# Exploring a minibinder against an ArsR family regulator

The target is a bacterial regulatory protein of the ArsR family, from Pseudomonadota.

Target sequence: MISAYRSDIPPEWLHLSHVFAALGDEERQRILLLFEPGAPLNASDIARASTLSRTTVSHHLKLLCDAGILERSRHGREIHFRLCAAALIGHLKSVIDYLEDHR

Starting binder: GPNFDLTSVEDLKEIAKIFKEEFEKNRRAFKEDPELRKAFLDALEEFFNIIDNVRKAKGEPDEDLDAIDTEVFELAFNLNSLQ

Computed backbone of the complex, before any changes:
Amino acid sequence: MISAYRSDIPPEWLHLSHVFAALGDEERQRILLLFEPGAPLNASDIARASTLSRTTVSHHLKLLCDAGILERSRHGREIHFRLCAAALIGHLKSVIDYLEDHR
Amino acid sequence: GPNFDLTSVEDLKEIAKIFKEEFEKNRRAFKEDPELRKAFLDALEEFFNIIDNVRKAKGEPDEDLDAIDTEVFELAFNLNSLQ
């Protein structure tokens, strides 16, 4: 038996292509590994730790923010980034749940 | 233009202001011309190097210099958003 070819995908999957594209780069993975639980980082800290140029870091941070993996906020005269772990877990869990249902 | 002292935090503030003005003046051109965007990003990168040199020479944190760094980083971040 074969399931019907859908005209849409589950709503919780609509963002998945952005999430996987953002995570599918080793430098972006290294940037994410800088984050510790509950501890936002400013852009200068990320740039120094990464040894990447500032403009390359800005590019990667933009892609991670667009995917909803990081959240940018202004705090006084600084810009902070924070890992949105719960949102990312939710996206990945929806795929895991689908696979579990098809074991 | 003016003769900037690239070791002066006050002159770096003025340079950052010029970058911000050029970004706003040319937003459409930056959105539509990848080579112009790259040239502007390259200029911002050179300015980050200048900021880093001043930071090294001072040998201690400088709140105004860090604010300049943040403003220029925000320009680079926003420029990437135009793509």

All structures and binding effects described here are computed predictions, not measurements.

## Round 1: R55->W

Binder R55, in helix 2, sits near the like-charged R48 and R54 of the target, so what happens with R55->W? Predicted binding stays about the same. The tryptophan rests against target R48, and binder D69 gains a hydrogen bond to target S44. Any repulsion from the arginine seems to cost little, and the starting design remains the parent, the best design so far and the base for the next mutation.

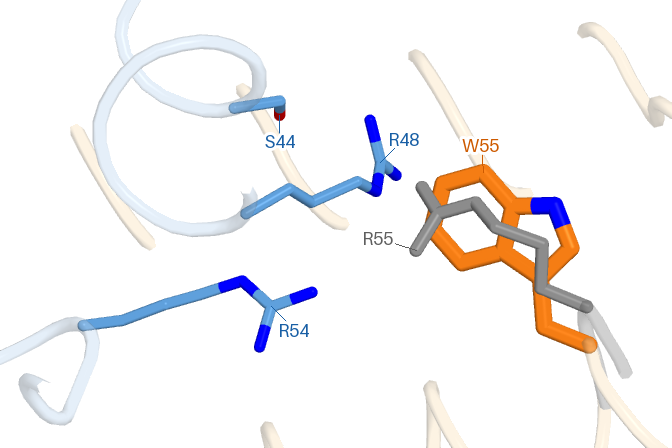
R55->W near target S44, R48 and R54, with the old side chain in gray, the new one in orange and target residues in blue. Only one of the repeated predictions is pictured each time, with dashes for its possible hydrogen bonds; the text follows the consensus of the predictions, so the two can differ.

## Round 2: D64->N

What does D64->N do to a helix 3 aspartate that forms a salt bridge with target R77? The model sees little difference in binding, so the parent stays. The neutral asparagine only grazes R77, which suggests that this bridge contributes little.

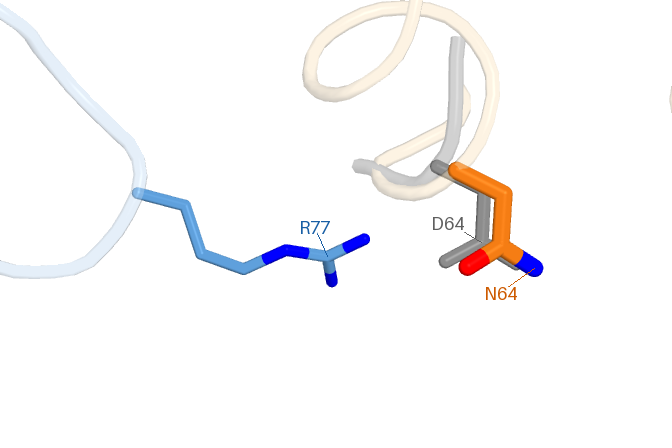
D64->N beside target R77.

## Round 3: E45->L

Binder E45, in helix 2, hydrogen bonds to both the backbone and the side chain of target T55. How does E45->L fare? It is predicted to impair binding severely and is dropped. The model can no longer place the binder reliably. Leucine's side chain cannot make hydrogen bonds, so the likely cause is the loss of a polar anchor on T55.

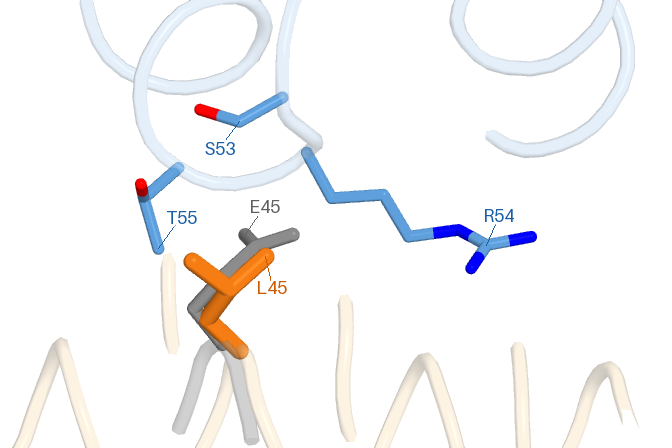
E45->L with target S53, R54 and T55.

## Round 4: D64->E

What if D64->E lengthens the acid that pairs with target R77? No real change in binding is predicted, and the parent is retained. Glutamate keeps the salt bridge, while binder A67 comes into contact with the same arginine. R77 is long and flexible, so it can probably accommodate either acid.

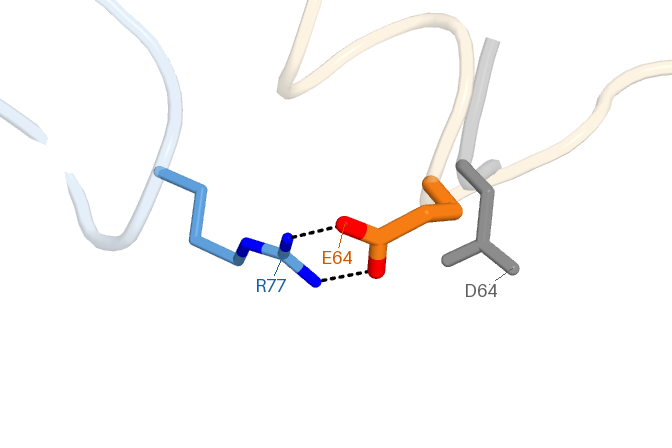
D64->E next to target R77.

## Round 5: R55->S

R55->S puts a small polar residue in place of the binder arginine near target R48 and R54. Does that matter? Computed binding is essentially unchanged, and the mutation is set aside. Serine makes no lasting contact with the target. Elsewhere, binder A67 meets target R77 and binder N80 leaves target K62. With arginine, tryptophan and serine performing alike, position 55 looks permissive.

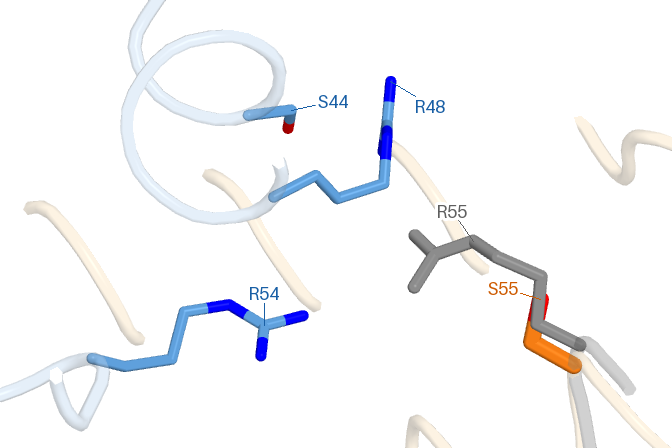
R55->S with target S44, R48 and R54.

## Round 6: A76->L

Binder A76, in helix 3, only brushes target T55 and S58. What comes of enlarging it with A76->L? Binding is predicted to hold level, so alanine stays.

Leucine lies against target R54 and S58, the backbone of binder F77 hydrogen bonds to S58, and binder A67 reaches target R77. However, binder L41 loses target T55 and binder N80 loses target H59. The gains and losses may simply cancel.

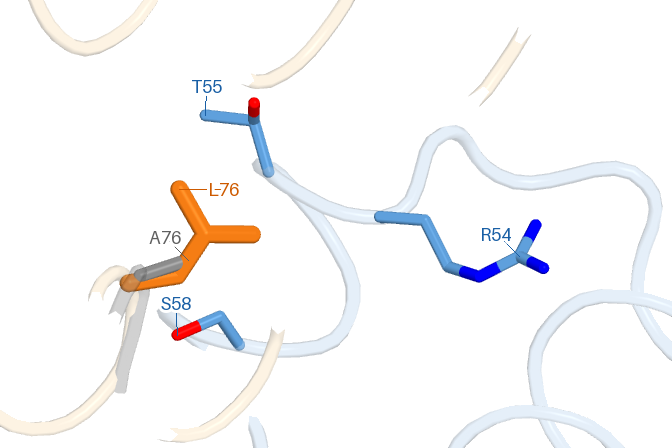
A76->L among target R54, T55 and S58.

## Round 7: F73->L

The ring of binder F73, in helix 3, nestles among target A43, V57, S58, L61 and F81. Can leucine take its place in F73->L? The swap is predicted to impair binding and is rejected. No dependable binding arrangement emerges, so the new contacts are unknown. Leucine is hydrophobic too, but this largely nonpolar patch probably needs the size and flat face of a ring.

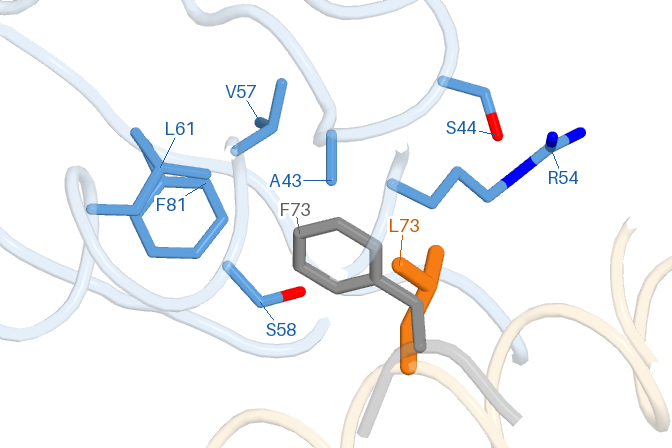
F73->L with target A43, S44, R54, V57, S58, L61 and F81.

## Round 8: D69->R

Binder D69, in helix 3, forms a salt bridge with target R54. What follows when D69->R reverses its charge? Predicted binding weakens, and the parent stands. The modelled complex is too uncertain to show contacts, but the mutation presumably turns an attraction to R54 into a repulsion.

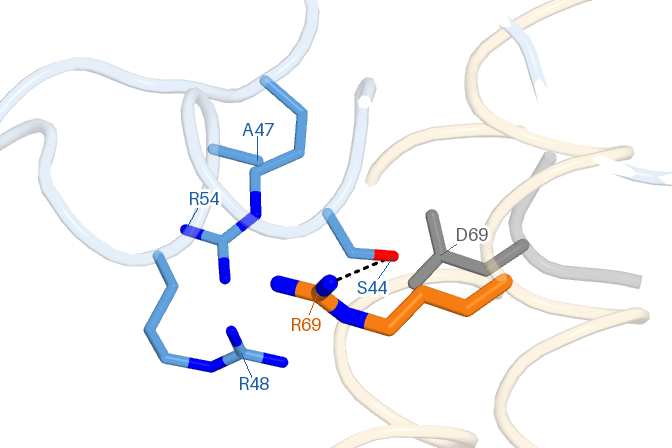
D69->R near target S44, A47, R48 and R54.

## Round 9: F48->M

How does F48->M affect the helix 2 residue that leans on target R54 and T55? The prediction is impaired binding, so phenylalanine is kept. The model fails to settle on a position for the mutant binder. A rigid aromatic ring can lie along an arginine side chain, and flexible methionine may be a poor substitute for that surface.

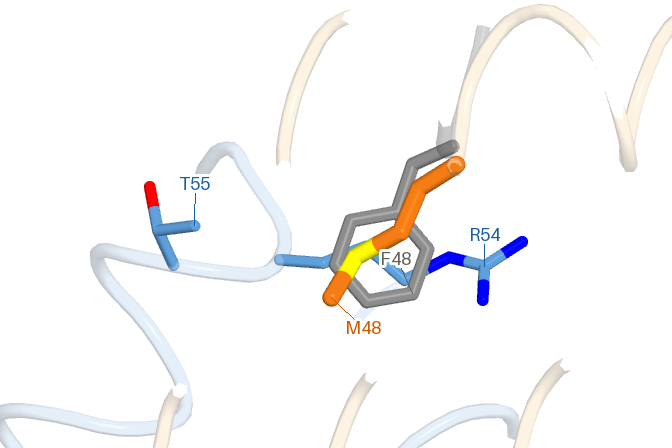
F48->M beside target R54 and T55.

## Round 10: N78->H

Binder N78, in helix 3, has only a glancing contact with target R72. Does N78->H change anything? Predicted binding hardly moves, and the parent is unchanged. Histidine stays just as peripheral. Binder E74 loses its salt bridge to target R74 without an evident penalty, perhaps because its bridge to R72 remains.

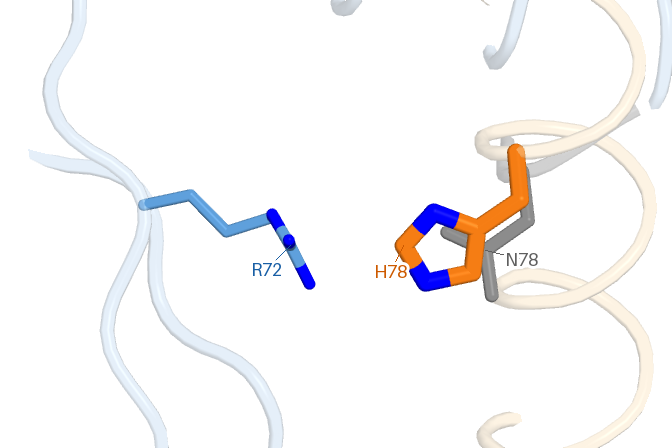
N78->H next to target R72.

## Round 11: A67->H

What does A67->H bring to a helix 3 position that just skims target R77? The effect on binding is predicted to be negligible, and the mutation is not carried forward. Histidine does make fuller contact with R77. As with position 64, though, changing how the binder meets this loop arginine appears to count for little.

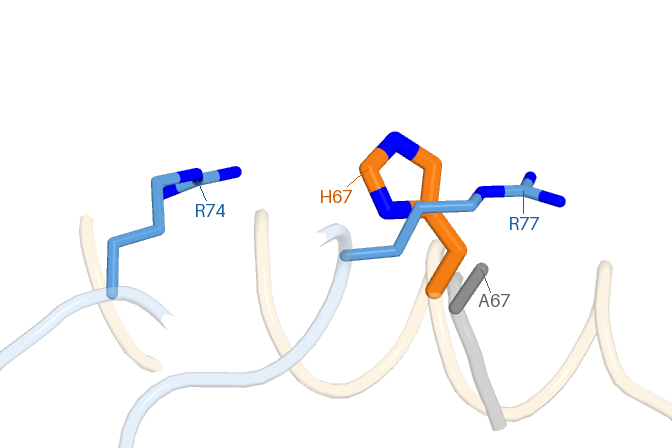
A67->H with target R74 and R77.

## Round 12: N80->D

Binder N80, near the end of helix 3, hydrogen bonds to target S58 and touches target H59 and K62. What is the effect of adding a negative charge with N80->D? It is predicted to improve binding, and this design becomes the parent.

Aspartate hydrogen bonds to H59 and stays against K62, while the backbone of binder F77 picks up a hydrogen bond to S58. An acid plausibly suits this histidine and lysine neighborhood better than an amide, although no salt bridge appears.

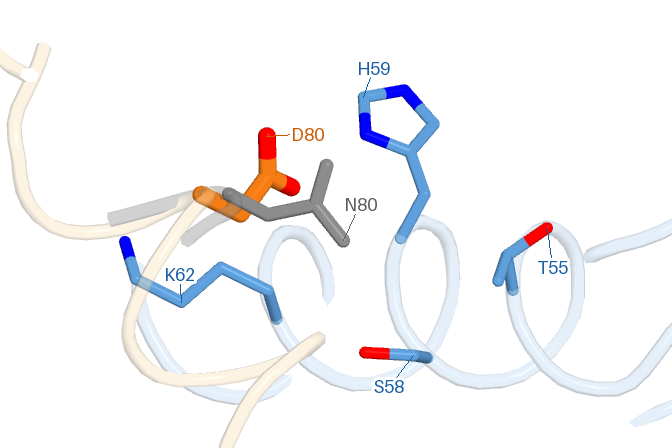
N80->D with target T55, S58, H59 and K62.

## Round 13: E74->K

Binder E74, in helix 3, makes salt bridges with target R72 and R74 and rests on target I79. How does the target respond to E74->K? The lysine is predicted to impair binding and is discarded.

It keeps I79 and hydrogen bonds to the backbone of target R77, but the salt bridges are gone. Binder T70 also loses target E78 and I79, while binder D80 lies closer against target H59. A positive charge facing these arginines is the likely problem.

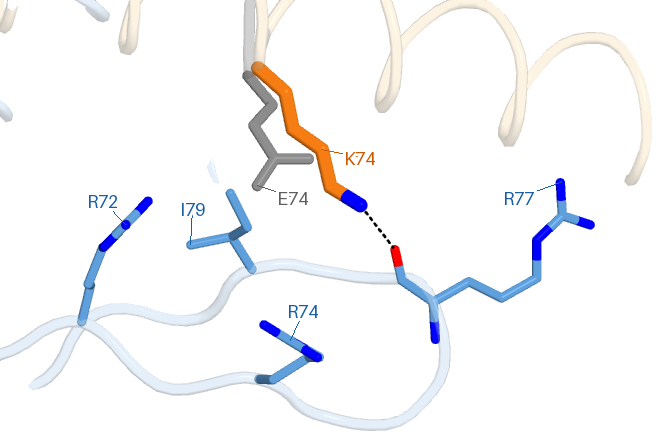
E74->K among target R72, R74, R77 and I79.

## Round 14: E74->D

What about E74->D, which shortens the same binder acid facing target R72, R74 and I79? Predicted binding improves, and the mutation joins N80->D in the parent.

Aspartate keeps the salt bridges and the I79 contact, while the backbone of binder F77 loses its hydrogen bond to target S58. These contacts do not explain the gain. One possibility is that a shorter side chain gives up less freedom on binding.

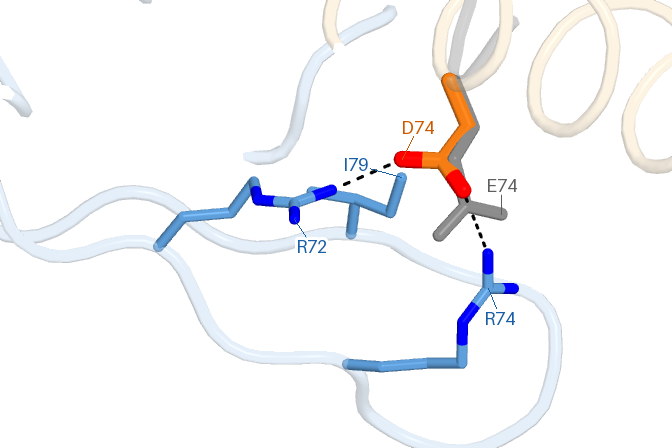
E74->D with target R72, R74 and I79.

## Round 15: T70->P

Binder T70 sits within helix 3, against E78 and I79 on a target strand. Where does T70->P lead? Modelled binding falls sharply, and threonine stays. Proline makes only faint contact with target R77, E78 and I79. It also lacks the backbone NH that a helix uses for hydrogen bonding, so it may distort the segment carrying the binder's F73, D74 and F77.

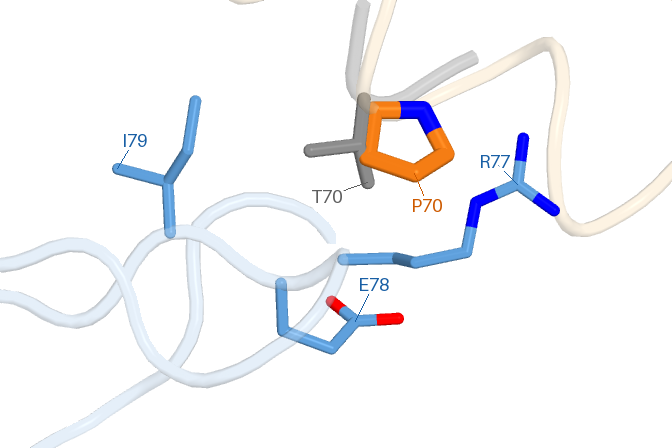
T70->P near target R77, E78 and I79.

## Round 16: D69->E

D69->E lengthens the binder acid that forms a salt bridge with target R54. What does that do? The mutation is predicted to improve binding and is adopted into the parent.

Glutamate keeps the bridge and adds a hydrogen bond to target S44, and binder E63 pairs with target R77. Binder F73 shifts, trading side-chain contacts with target V57, S58 and L61 for contact with S44 and a backbone hydrogen bond to S58. The longer acid probably serves R54 and S44 together more easily, though the wider rearrangement may also contribute.

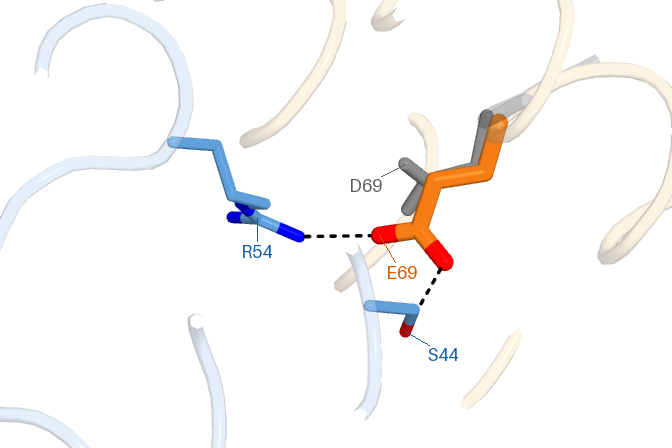
D69->E with target S44 and R54.

## Round 17: D74->Y

Binder D74 pairs with target R72 and R74 and touches target I79. How does an aromatic residue do here, in D74->Y? A large loss of binding is predicted, so the parent is kept.

Tyrosine hydrogen bonds to R72 and lies against R72 and I79, but forms no salt bridges. Binder F73 moves from target S44 and R54 toward S58, L61 and F81, and binder E45 loses its hydrogen bond to the backbone of target T55. Lost charge and added bulk together seem to unsettle the interface.

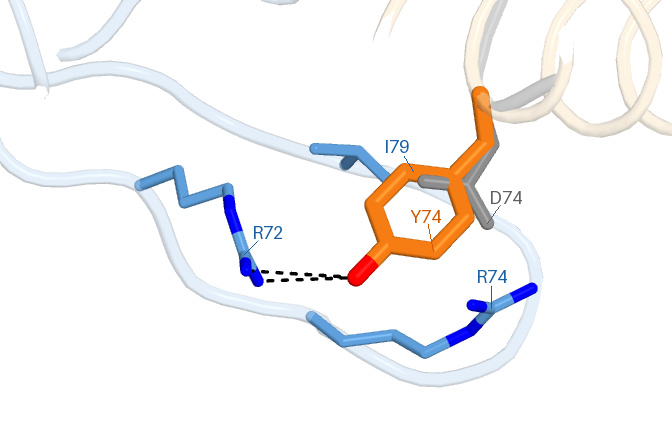
D74->Y with target R72, R74 and I79.

## Round 18: D64->N

In the current parent, binder D64 still forms its salt bridge with target R77. What does D64->N do in this setting? Binding is predicted to be much the same, and aspartate is left in place. This time asparagine hydrogen bonds to R77, and once again the charge at position 64 appears dispensable.

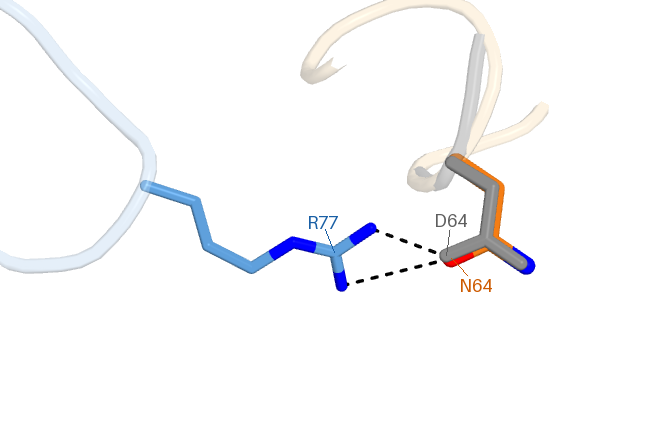
D64->N alongside target R77.

## Round 19: F77->L

Binder F77, in helix 3, is surrounded by target L61, K62, C65, R72 and F81. What is the result of F77->L? It is predicted to impair binding heavily and is not kept.

Leucine retains K62, R72 and F81 and gains side-chain contact and a backbone hydrogen bond with target S58, but it misses L61 and C65. Other contacts shuffle too, with binder E63 losing target R77 and binder S81 losing target K62. The smaller side chain probably leaves this hydrophobic pocket underfilled.

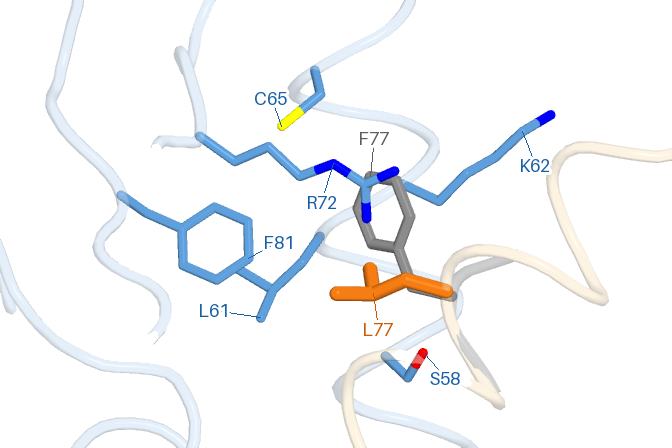
F77->L among target S58, L61, K62, C65, R72 and F81.

## The resulting design

The best design combines D69->E/E74->D/N80->D. It is predicted to bind far better than the starting design, and its interface is modelled with confidence.

Final binder: GPNFDLTSVEDLKEIAKIFKEEFEKNRRAFKEDPELRKAFLDALEEFFNIIDNVRKAKGEPDEDLDAIETEVFDLAFNLDSLQ

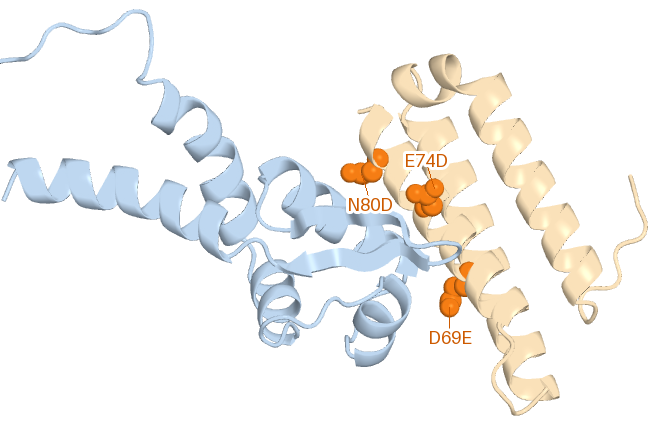
The whole final complex, with the target in pale blue, the binder in pale orange and side chains that differ from the start as orange spheres.

## What this target wants from a binder

The predictions favor aromatic anchors flanked by well-placed acids on binder helices 2 and 3. Phenylalanine is preferred at binder position 77, over target L61, C65 and F81; at 73, against target A43, S44 and R54; and at 48, against target R54 and T55. The nonaromatic replacements tried at these sites all weaken predicted binding.

Among the binder's acids, the model favors E45 for hydrogen bonds to target T55, E69 for target R54 and S44, D74 for target R72 and R74, and D80 for target H59 and K62. Length matters as well as charge, with the longer acid preferred at 69 and the shorter at 74. Binder D52 also pairs with target R54, but its importance is untested.

The predictions argue against positive charge at binder positions 69 and 74, tyrosine at 74, leucine at 45, and proline at 70, where threonine rests on target E78 and I79. Binder positions 55, 64, 67, 76 and 78 tolerate the mutations tried, with no clear predicted gain even when they add contacts.